Biochemist: The target is an HTH arsR-type domain-containing protein from Actinomycetota: MSIKPVVTQNTTAMTPGSDEGTFPTGPVAGVQQLLVALADPVRLEMVRRLRNTGVPMACAQLYDGINKSTATHHFKTLREAGITERLVIDGQTHQRLRADEVDAAVPGLLDSIVDSANREATARVGS

The starting binder is a nanobody, numbered sequentially rather than by an antibody scheme: QVKLQESGGGLVQPGGSLRLSCASSVPISSLLRMGWYRQAPGKQRELVAGIRRDGYTNYADSVKGRFTISRDDAKNTVFLQMNSLTTEDTAVYYCNAFREYDGRYEQYWGQGTQVTVSS

Here is the predicted structure of the unmutated complex.
């Protein structure tokens, strides 16, 4: 006797509205691709902000000093690595850090990297 | 269905202080994050400060060292202590909350409270 899993989640923010053919759900990438995706200062800052806030962020809140087209390319790189996913909240595109999924794939990676990035950011505020 | 009510705004001189409060209609321990945004005339709404359910706080660079966000779970209230105010801090301040329910993210906003820093 098979039991169908009960779908306990149904969010409009998880599925519809953005890049219909590229919406997430893929596995988190292997460690090499994760490291490549995080090795860029813009993408590391995006991930740092997402981890620190702990909730999805509107795309415009994730970058400074670059144009939208450049930011979109960075968002795509993070999504293809399985680090983030795109969703729509209140009619605006947001990015969500897949923190639990990344931690399940490579335990401790995100927290180690973000903790270090936070310490570097604190040192910069003093300058 | 989450209602947020701000209070504590007003008129203050440069260098002064204000404390904003945001009361929630639900236990704030059930919310993923609460925070404060502000919007000056003709500008986009910007993040000021946030506090996660686990107590982690983050701030905009422009307010670090001057503003402090805190929470009181027993009162279902989040506070923003604003010190060393300047005219650049003049804005409507909005309380914000995020909730996860049944696999969905929901975002709620208060009505806003005016803060005016003027001589």
């Amino acid at each position: 006797m098979s039991i169908k899993p009960v779908v306990t989640q149904n969010t409009t923010a998880m599925t519809p509205g953005s890049d219909e053919g590229t919406f997430p759900t893929g596995p988190v990438a292997g460690v090499q691709q994760l490291l490549v995706a995080l090795a860029d200062p813009v993408r590391l800052e995006m991930v740092r902000r997402l981890r620190n806030t702990g909730v999805p962020m509107a795309c415009a809140q994730l970058y400074d000093g670059i144009n939208k087209s450049t930011a979109t390319h960075h968002f795509k790189t993070l999504r293809e690595a399985g680090i983030t996913e795109r969703l729509v909240i209140d009619g605006q595109t947001h990015q969500r850090l897949r923190a639990d999924e990344v931690d399940a794939a490579v335990p401790g990676l995100l927290d180690s990297i973000v903790d270090s990035a936070n310490r570097e950011a604190t040192a910069r505020v003093g300058s | 269905q989450v209602k947020l009510q701000e209070s504590g705004g007003g008129l203050v001189q440069p260098g002064g202080s204000l404390r904003l409060s945001c009361a929630s209609s639900v236990p704030i321990s059930s919310l993923l994050r609460m925070g404060w945004y502000r919007q000056a005339p003709g500008k986009q709404r910007e993040l000021v400060a946030g506090i996660r359910r686990d107590g982690y706080t983050n701030y905009a660079d422009s307010v670090k060292g001057r503003f402090t966000i805190s929470r009181d779970d027993a009162k279902n209230t989040v506070f923003l202590q604003m010190n060393s105010l300047t005219t650049e801090d003049t804005a409507v301040y909005y309380c914000n909350a995020f909730r996860e329910y049944d696999g969905r993210y929901e975002q709620y906003w208060g009505q806003g409270t005016q803060v005016t820093v003027s001589s």

Where is the site?

Structural biologist: It spans helical target residues, including R51, N52, T53, Q61 and N118, loop residues V55, P56 and D90, and strand residues L87, I89, H94 and R96. Every structure and outcome here is a computed prediction, not an assay result.

Biochemist: What do the binder mutations R33Q and Q107H do?

Structural biologist: R33, in CDR1, lies against target T53 and V55 and hydrogen-bonds to T53's backbone. Q107, in CDR3, hydrogen-bonds to target D90. Predicted affinity falls sharply. No reliable pose emerges, so neither mutation can be singled out.

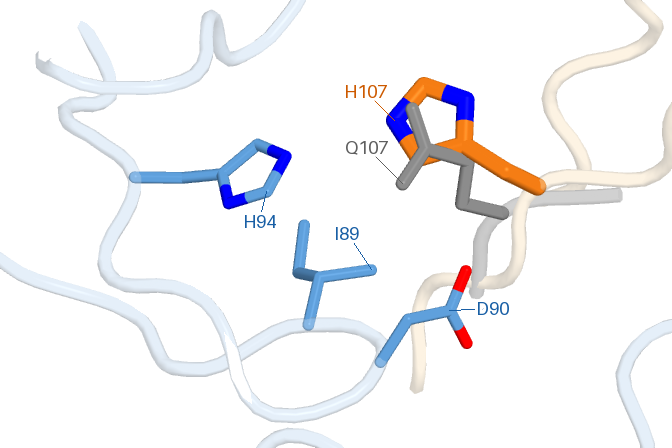
Q107H near target I89, D90 and H94, with the old side chain gray, the new orange and target residues blue. Throughout, dashed lines are the polar contacts of just the one model drawn; some don't hold up in repeat predictions, and the text doesn't count them.

Biochemist: And G103S with Q107R?

Structural biologist: G103, in CDR3, grazes target T8, N10, T11 and M14, while Q107 bonds to D90. This mutant comes out far behind in the prediction. Arginine might seem suited to an aspartate, but no dependable pose supports that pairing.

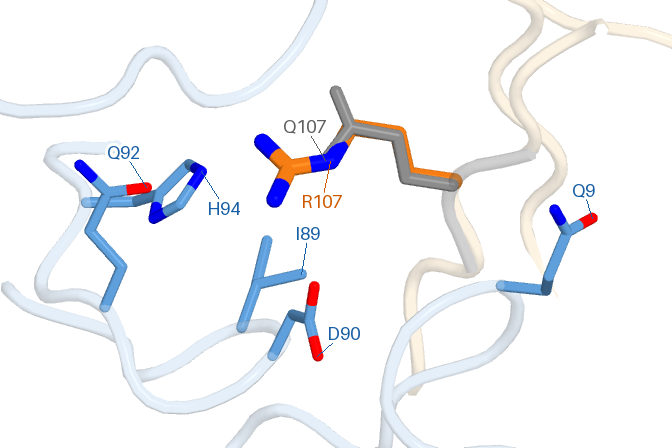
Q107R near target I89, D90 and H94.

Biochemist: What about D102R and R104F in CDR3?

Structural biologist: D102 brushes target N10; R104 bonds to its backbone and touches N10 and T11. Predicted affinity hardly moves. In a shifted pose, R102 has no lasting contact, F104 meets target K4, and binder Y37 reaches target Q61. The original contacts look replaceable.

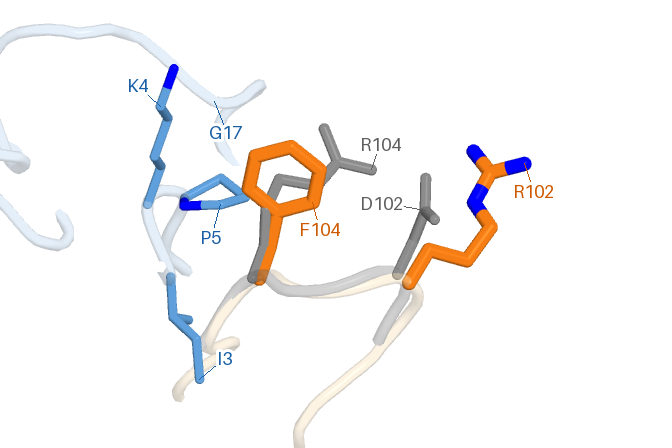
R104F and D102R near target I3, K4 and P5, with the old binder overlaid on the new pose.

Biochemist: N58Q with F98M?

Structural biologist: N58, in CDR2, skims target N52 and T53. F98, in CDR3, covers target V55, P56 and I89. The prediction is about level. The pose shifts, Q58 rests against T53, and M98 keeps phenylalanine's partners, probably because it too is hydrophobic.

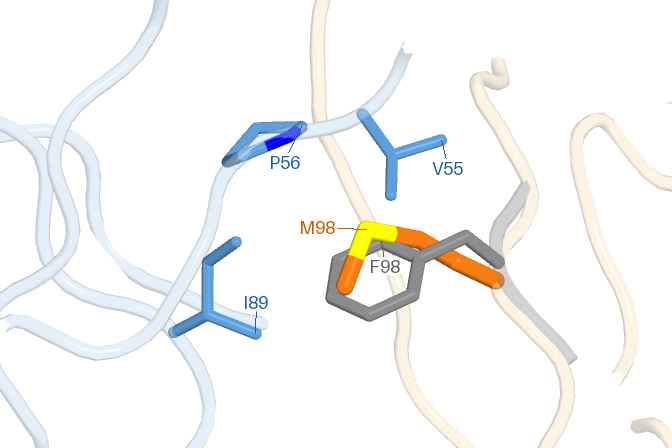
F98M beside target V55, P56 and I89.

Biochemist: How about N58L and G103Y?

Structural biologist: Both original residues make only glancing contacts, N58 by target N52 and G103 by the target's N-terminal stretch. The pair is predicted to destabilize the complex severely, leaving no trustworthy pose. Both G103 replacements fare badly, so the loop may need glycine's flexibility, though neither comes alone.

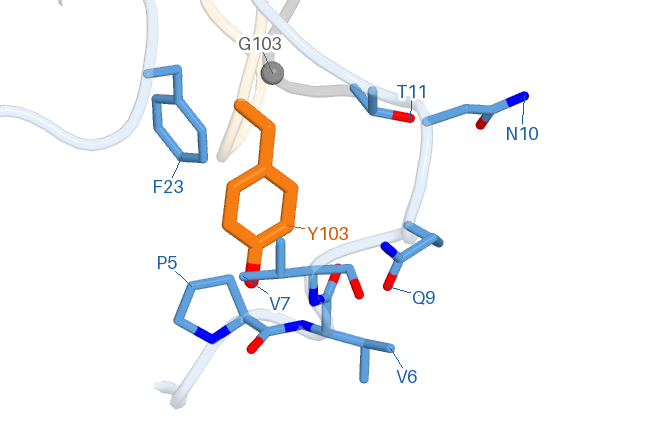
G103Y near target Q9, N10 and T11.

Biochemist: What happens with R33L and D102R?

Structural biologist: R33 has its backbone bond and packing at target T53 and V55; D102 just reaches N10. The mutant comes out ahead in the prediction and becomes the current lead. L33 keeps the packing without the bond, and the pose shifts, bringing binder Y37 and L47's backbone to target Q61. Leucine plausibly suits the methyl groups of threonine and valine. R102 has no steady partner, but could contribute indirectly.

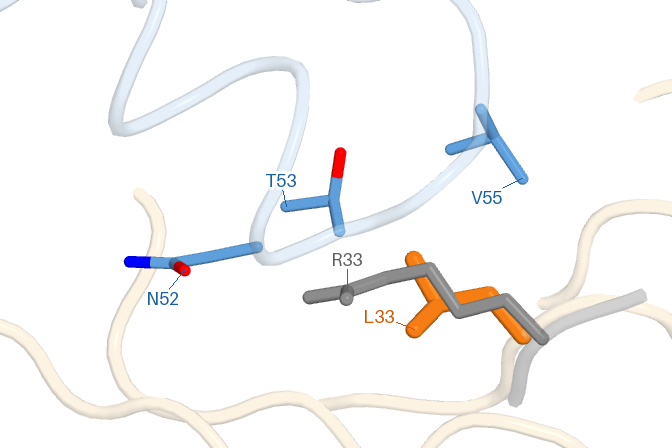
R33L beside target N52, T53 and V55.

Biochemist: On that background, Y56N and N58D?

Structural biologist: Y56, in CDR2, hydrogen-bonds to target N52 and N118, and both binder residues lean on N52. Predicted affinity drops steeply. N56 loses steady contact, although D58 gains a hydrogen bond to N52. Losing the ring may be costly, as may placing a charge at the interface.

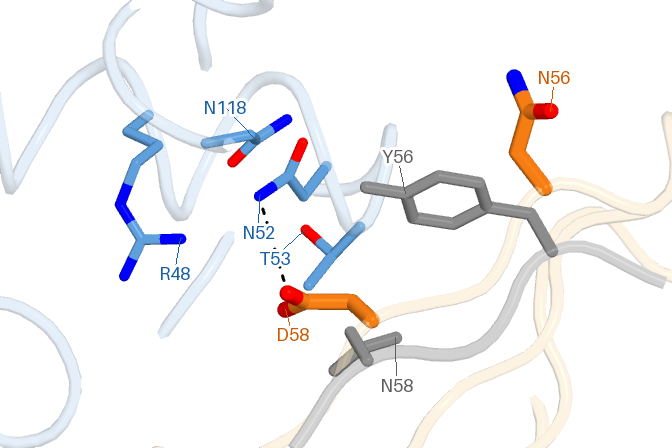
N58D and Y56N near target N52, T53 and N118.

Biochemist: F98Y and Q107E?

Structural biologist: F98 sits on target V55, P56 and I89; Q107 now only grazes I89, D90 and H94. These mutations are predicted to destabilize the complex greatly, and the pose is uncertain. A hydroxyl may suit that nonpolar patch poorly, or glutamate may repel D90.

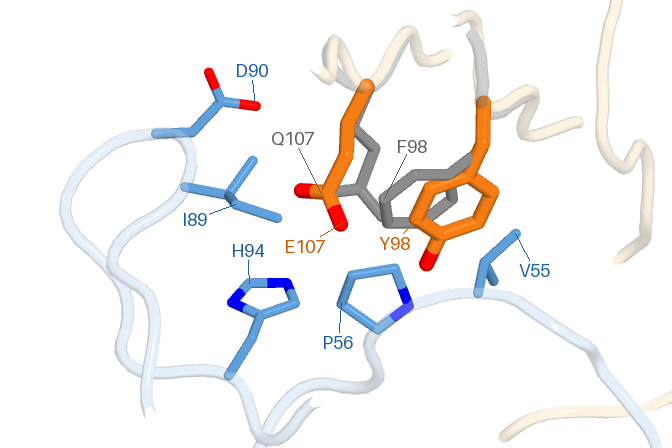
F98Y and Q107E overlaid on the earlier pose, near target V55, P56, I89 and D90.

Biochemist: What do N58F and E100L give?

Structural biologist: N58 rests on target N52, while E100, in CDR3, has no regular partner. Predicted affinity rises, making this the current lead. F58 spans target N52 and T53, L100 brushes target P16, and binder R52 gains a bond to N52's backbone. The ring's broad face may help, though removing glutamate's charge could too.

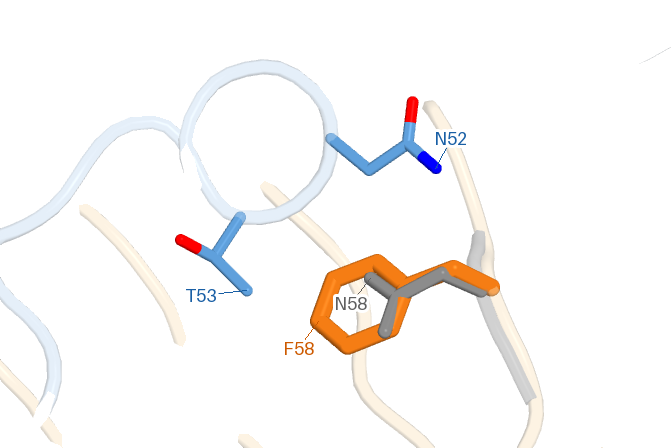
N58F beside target N52 and T53, with the old binder overlaid on the new pose.

Biochemist: R53G and D54E, in CDR2?

Structural biologist: Neither binder residue touches the target consistently. The mutant falls behind in the prediction. The replacements make no steady contact either, but the pose shifts: binder Y56 loses its bond to target N118, and binder D61 forms a salt bridge with target R48. Altered loop shape is a possible cause.

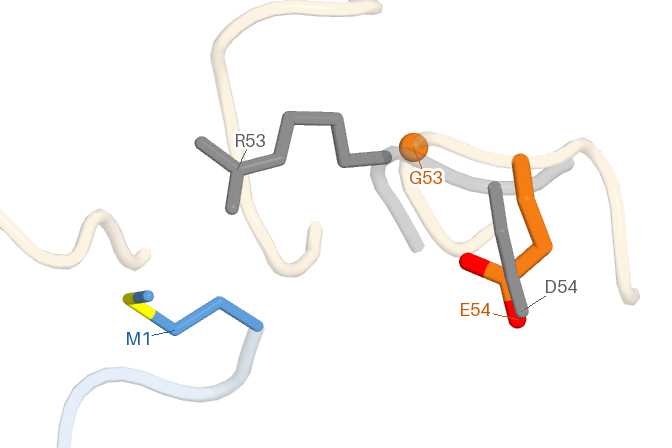
R53G and D54E with target M1.

Biochemist: And R52Y with R53N?

Structural biologist: Binder R52, in CDR2, bonds to the backbone of target R51 and N52 and lies against T53; binder R53 has no stable contact. Predicted affinity plunges, with no credible pose. Tyrosine probably cannot reproduce arginine's bonds to backbone carbonyls, though R53N may share the blame.

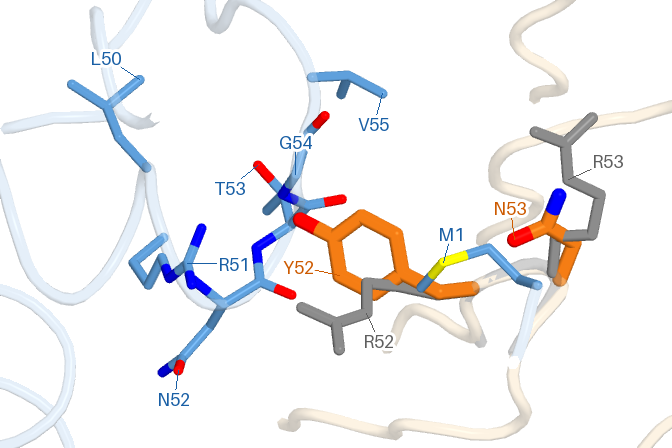
R52Y and R53N overlaid on the earlier pose, near target R51, N52 and T53.

Biochemist: What about Y56F and F98W?

Structural biologist: Y56 lies on target N52 and bonds to it and N118; F98 covers target V55, P56 and I89. Together the mutations are predicted to stabilize the complex, and this becomes the current lead. F56 still rests on N52, so the hydroxyl's bonds appear dispensable. W98 keeps the patch and extends to target H94. That extra coverage may explain the gain, but neither mutation is isolated.

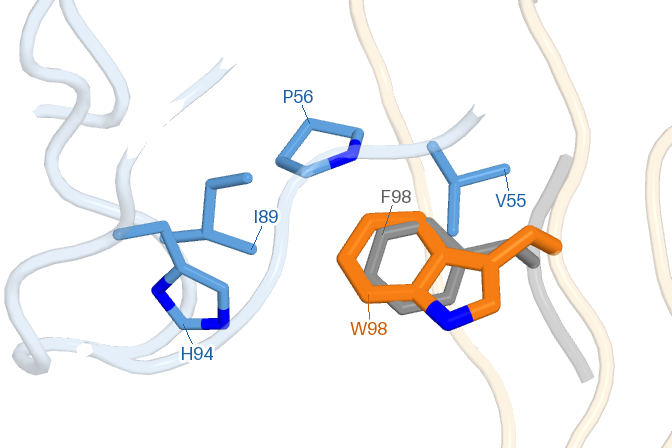
F98W beside target V55, P56, I89 and H94.

Biochemist: L33A with T57P?

Structural biologist: L33 nestles against target T53 and V55; T57, in CDR2, makes no lasting contact. Predicted affinity is essentially unchanged, so the current lead stays. The pose shifts, A33 only skims those residues, and P57 has no steady partner. Leucine's bulk seems unnecessary here, so the earlier gain might owe more to losing arginine.

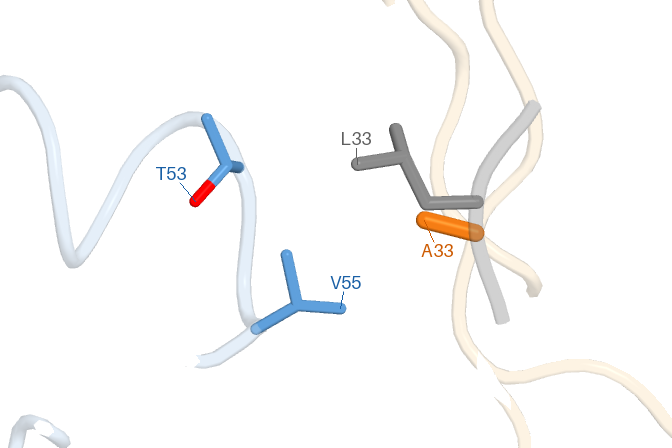
L33A beside target T53 and V55.

Biochemist: R104L and Y105A?

Structural biologist: R104 now lacks a steady partner, whereas Y105, also in CDR3, lies across target P56, L87 and R96. The mutant comes out well behind in the prediction. In a shifted pose, A105 meets target I3 instead and L104 grazes P5 and V7. Binder R52 loses its packing against T53, and W98 loses H94. Removing the tyrosine ring is the likelier cause.

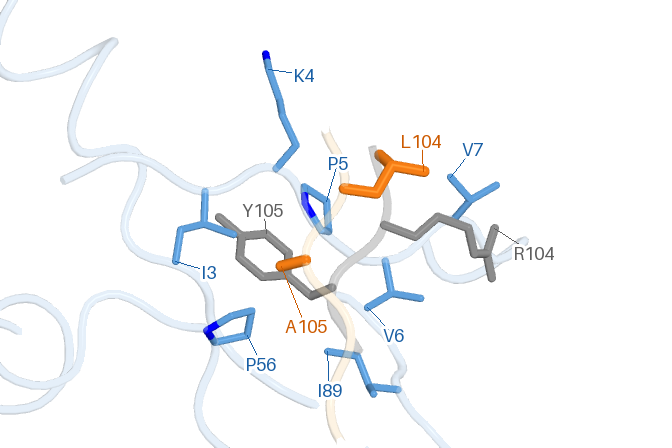
Y105A and R104L near target I3, P5, V7 and P56.

Biochemist: How do L32W and R52L fare?

Structural biologist: L32, in CDR1, touches target V55. Binder R52 bonds to target R51's backbone and lies against T53. A large fall in affinity is predicted, without a convincing pose. Leucine's side chain cannot supply that bond, and tryptophan may crowd V55.

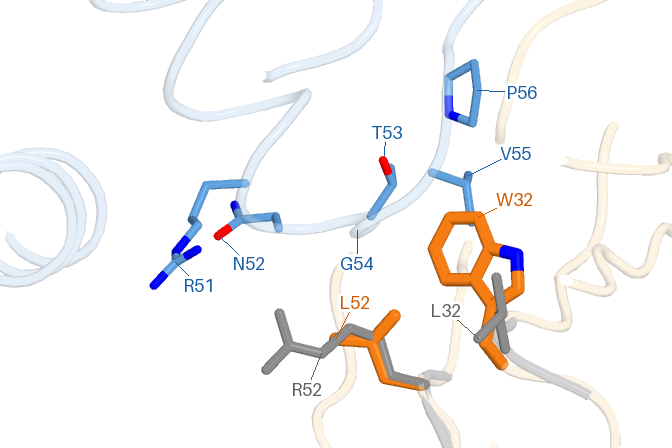
R52L and L32W overlaid on the earlier pose, near target R51, T53 and V55.

Biochemist: And L32P with Q107A?

Structural biologist: L32 contacts target V55, and Q107 skims I89, D90 and H94. The pair is predicted to destabilize the complex. P32 scarcely reaches V55, and A107 only brushes D90. As the pose shifts, binder Y105 gains V55 but R52 loses its packing against T53. Proline may distort CDR1, though the shortened Q107 could also matter.

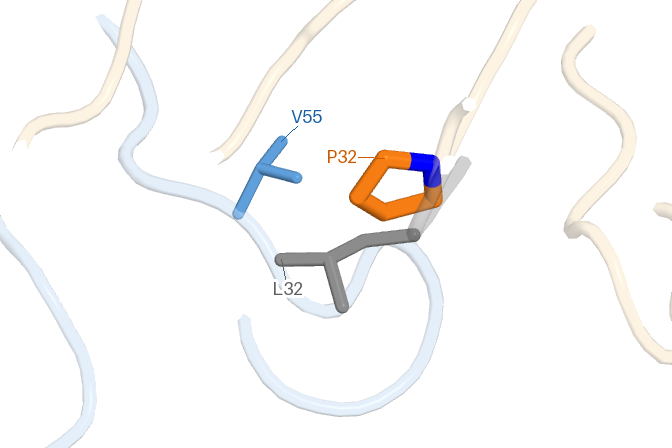
L32P beside target V55.

Biochemist: Which design is best overall?

Structural biologist: The one carrying R33L, Y56F, N58F, F98W, E100L and D102R, which comes out far ahead of the start in the prediction, with a confidently modelled interface: QVKLQESGGGLVQPGGSLRLSCASSVPISSLLLMGWYRQAPGKQRELVAGIRRDGFTFYADSVKGRFTISRDDAKNTVFLQMNSLTTEDTAVYYCNAWRLYRGRYEQYWGQGTQVTVSS

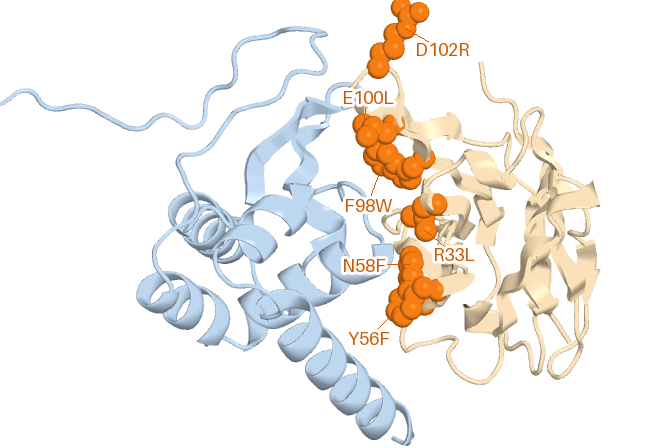
The final complex, with the target pale blue, the binder pale orange and side chains differing from the start as orange spheres.

Biochemist: So what does this target want from a binder?

Structural biologist: The predictions favor large nonpolar or aromatic side chains over target V55, P56 and the adjoining strands, supplied by binder W98 and Y105. They favor rings at binder 56 and 58 against target N52, arginine at 52 bonding to the target backbone, leucine at 32, and leucine or alanine at 33. The framework adds backbone bonds from R45 and L47 to target Q61, while binder D61 and K64 touch target V125, although K64 sits close to the like-charged target R48.

They disfavor replacing binder R52, trimming the rings at 56 or 105, and the changes tried at L32, G103 and Q107. Because every mutant pairs two mutations, these preferences remain inferences.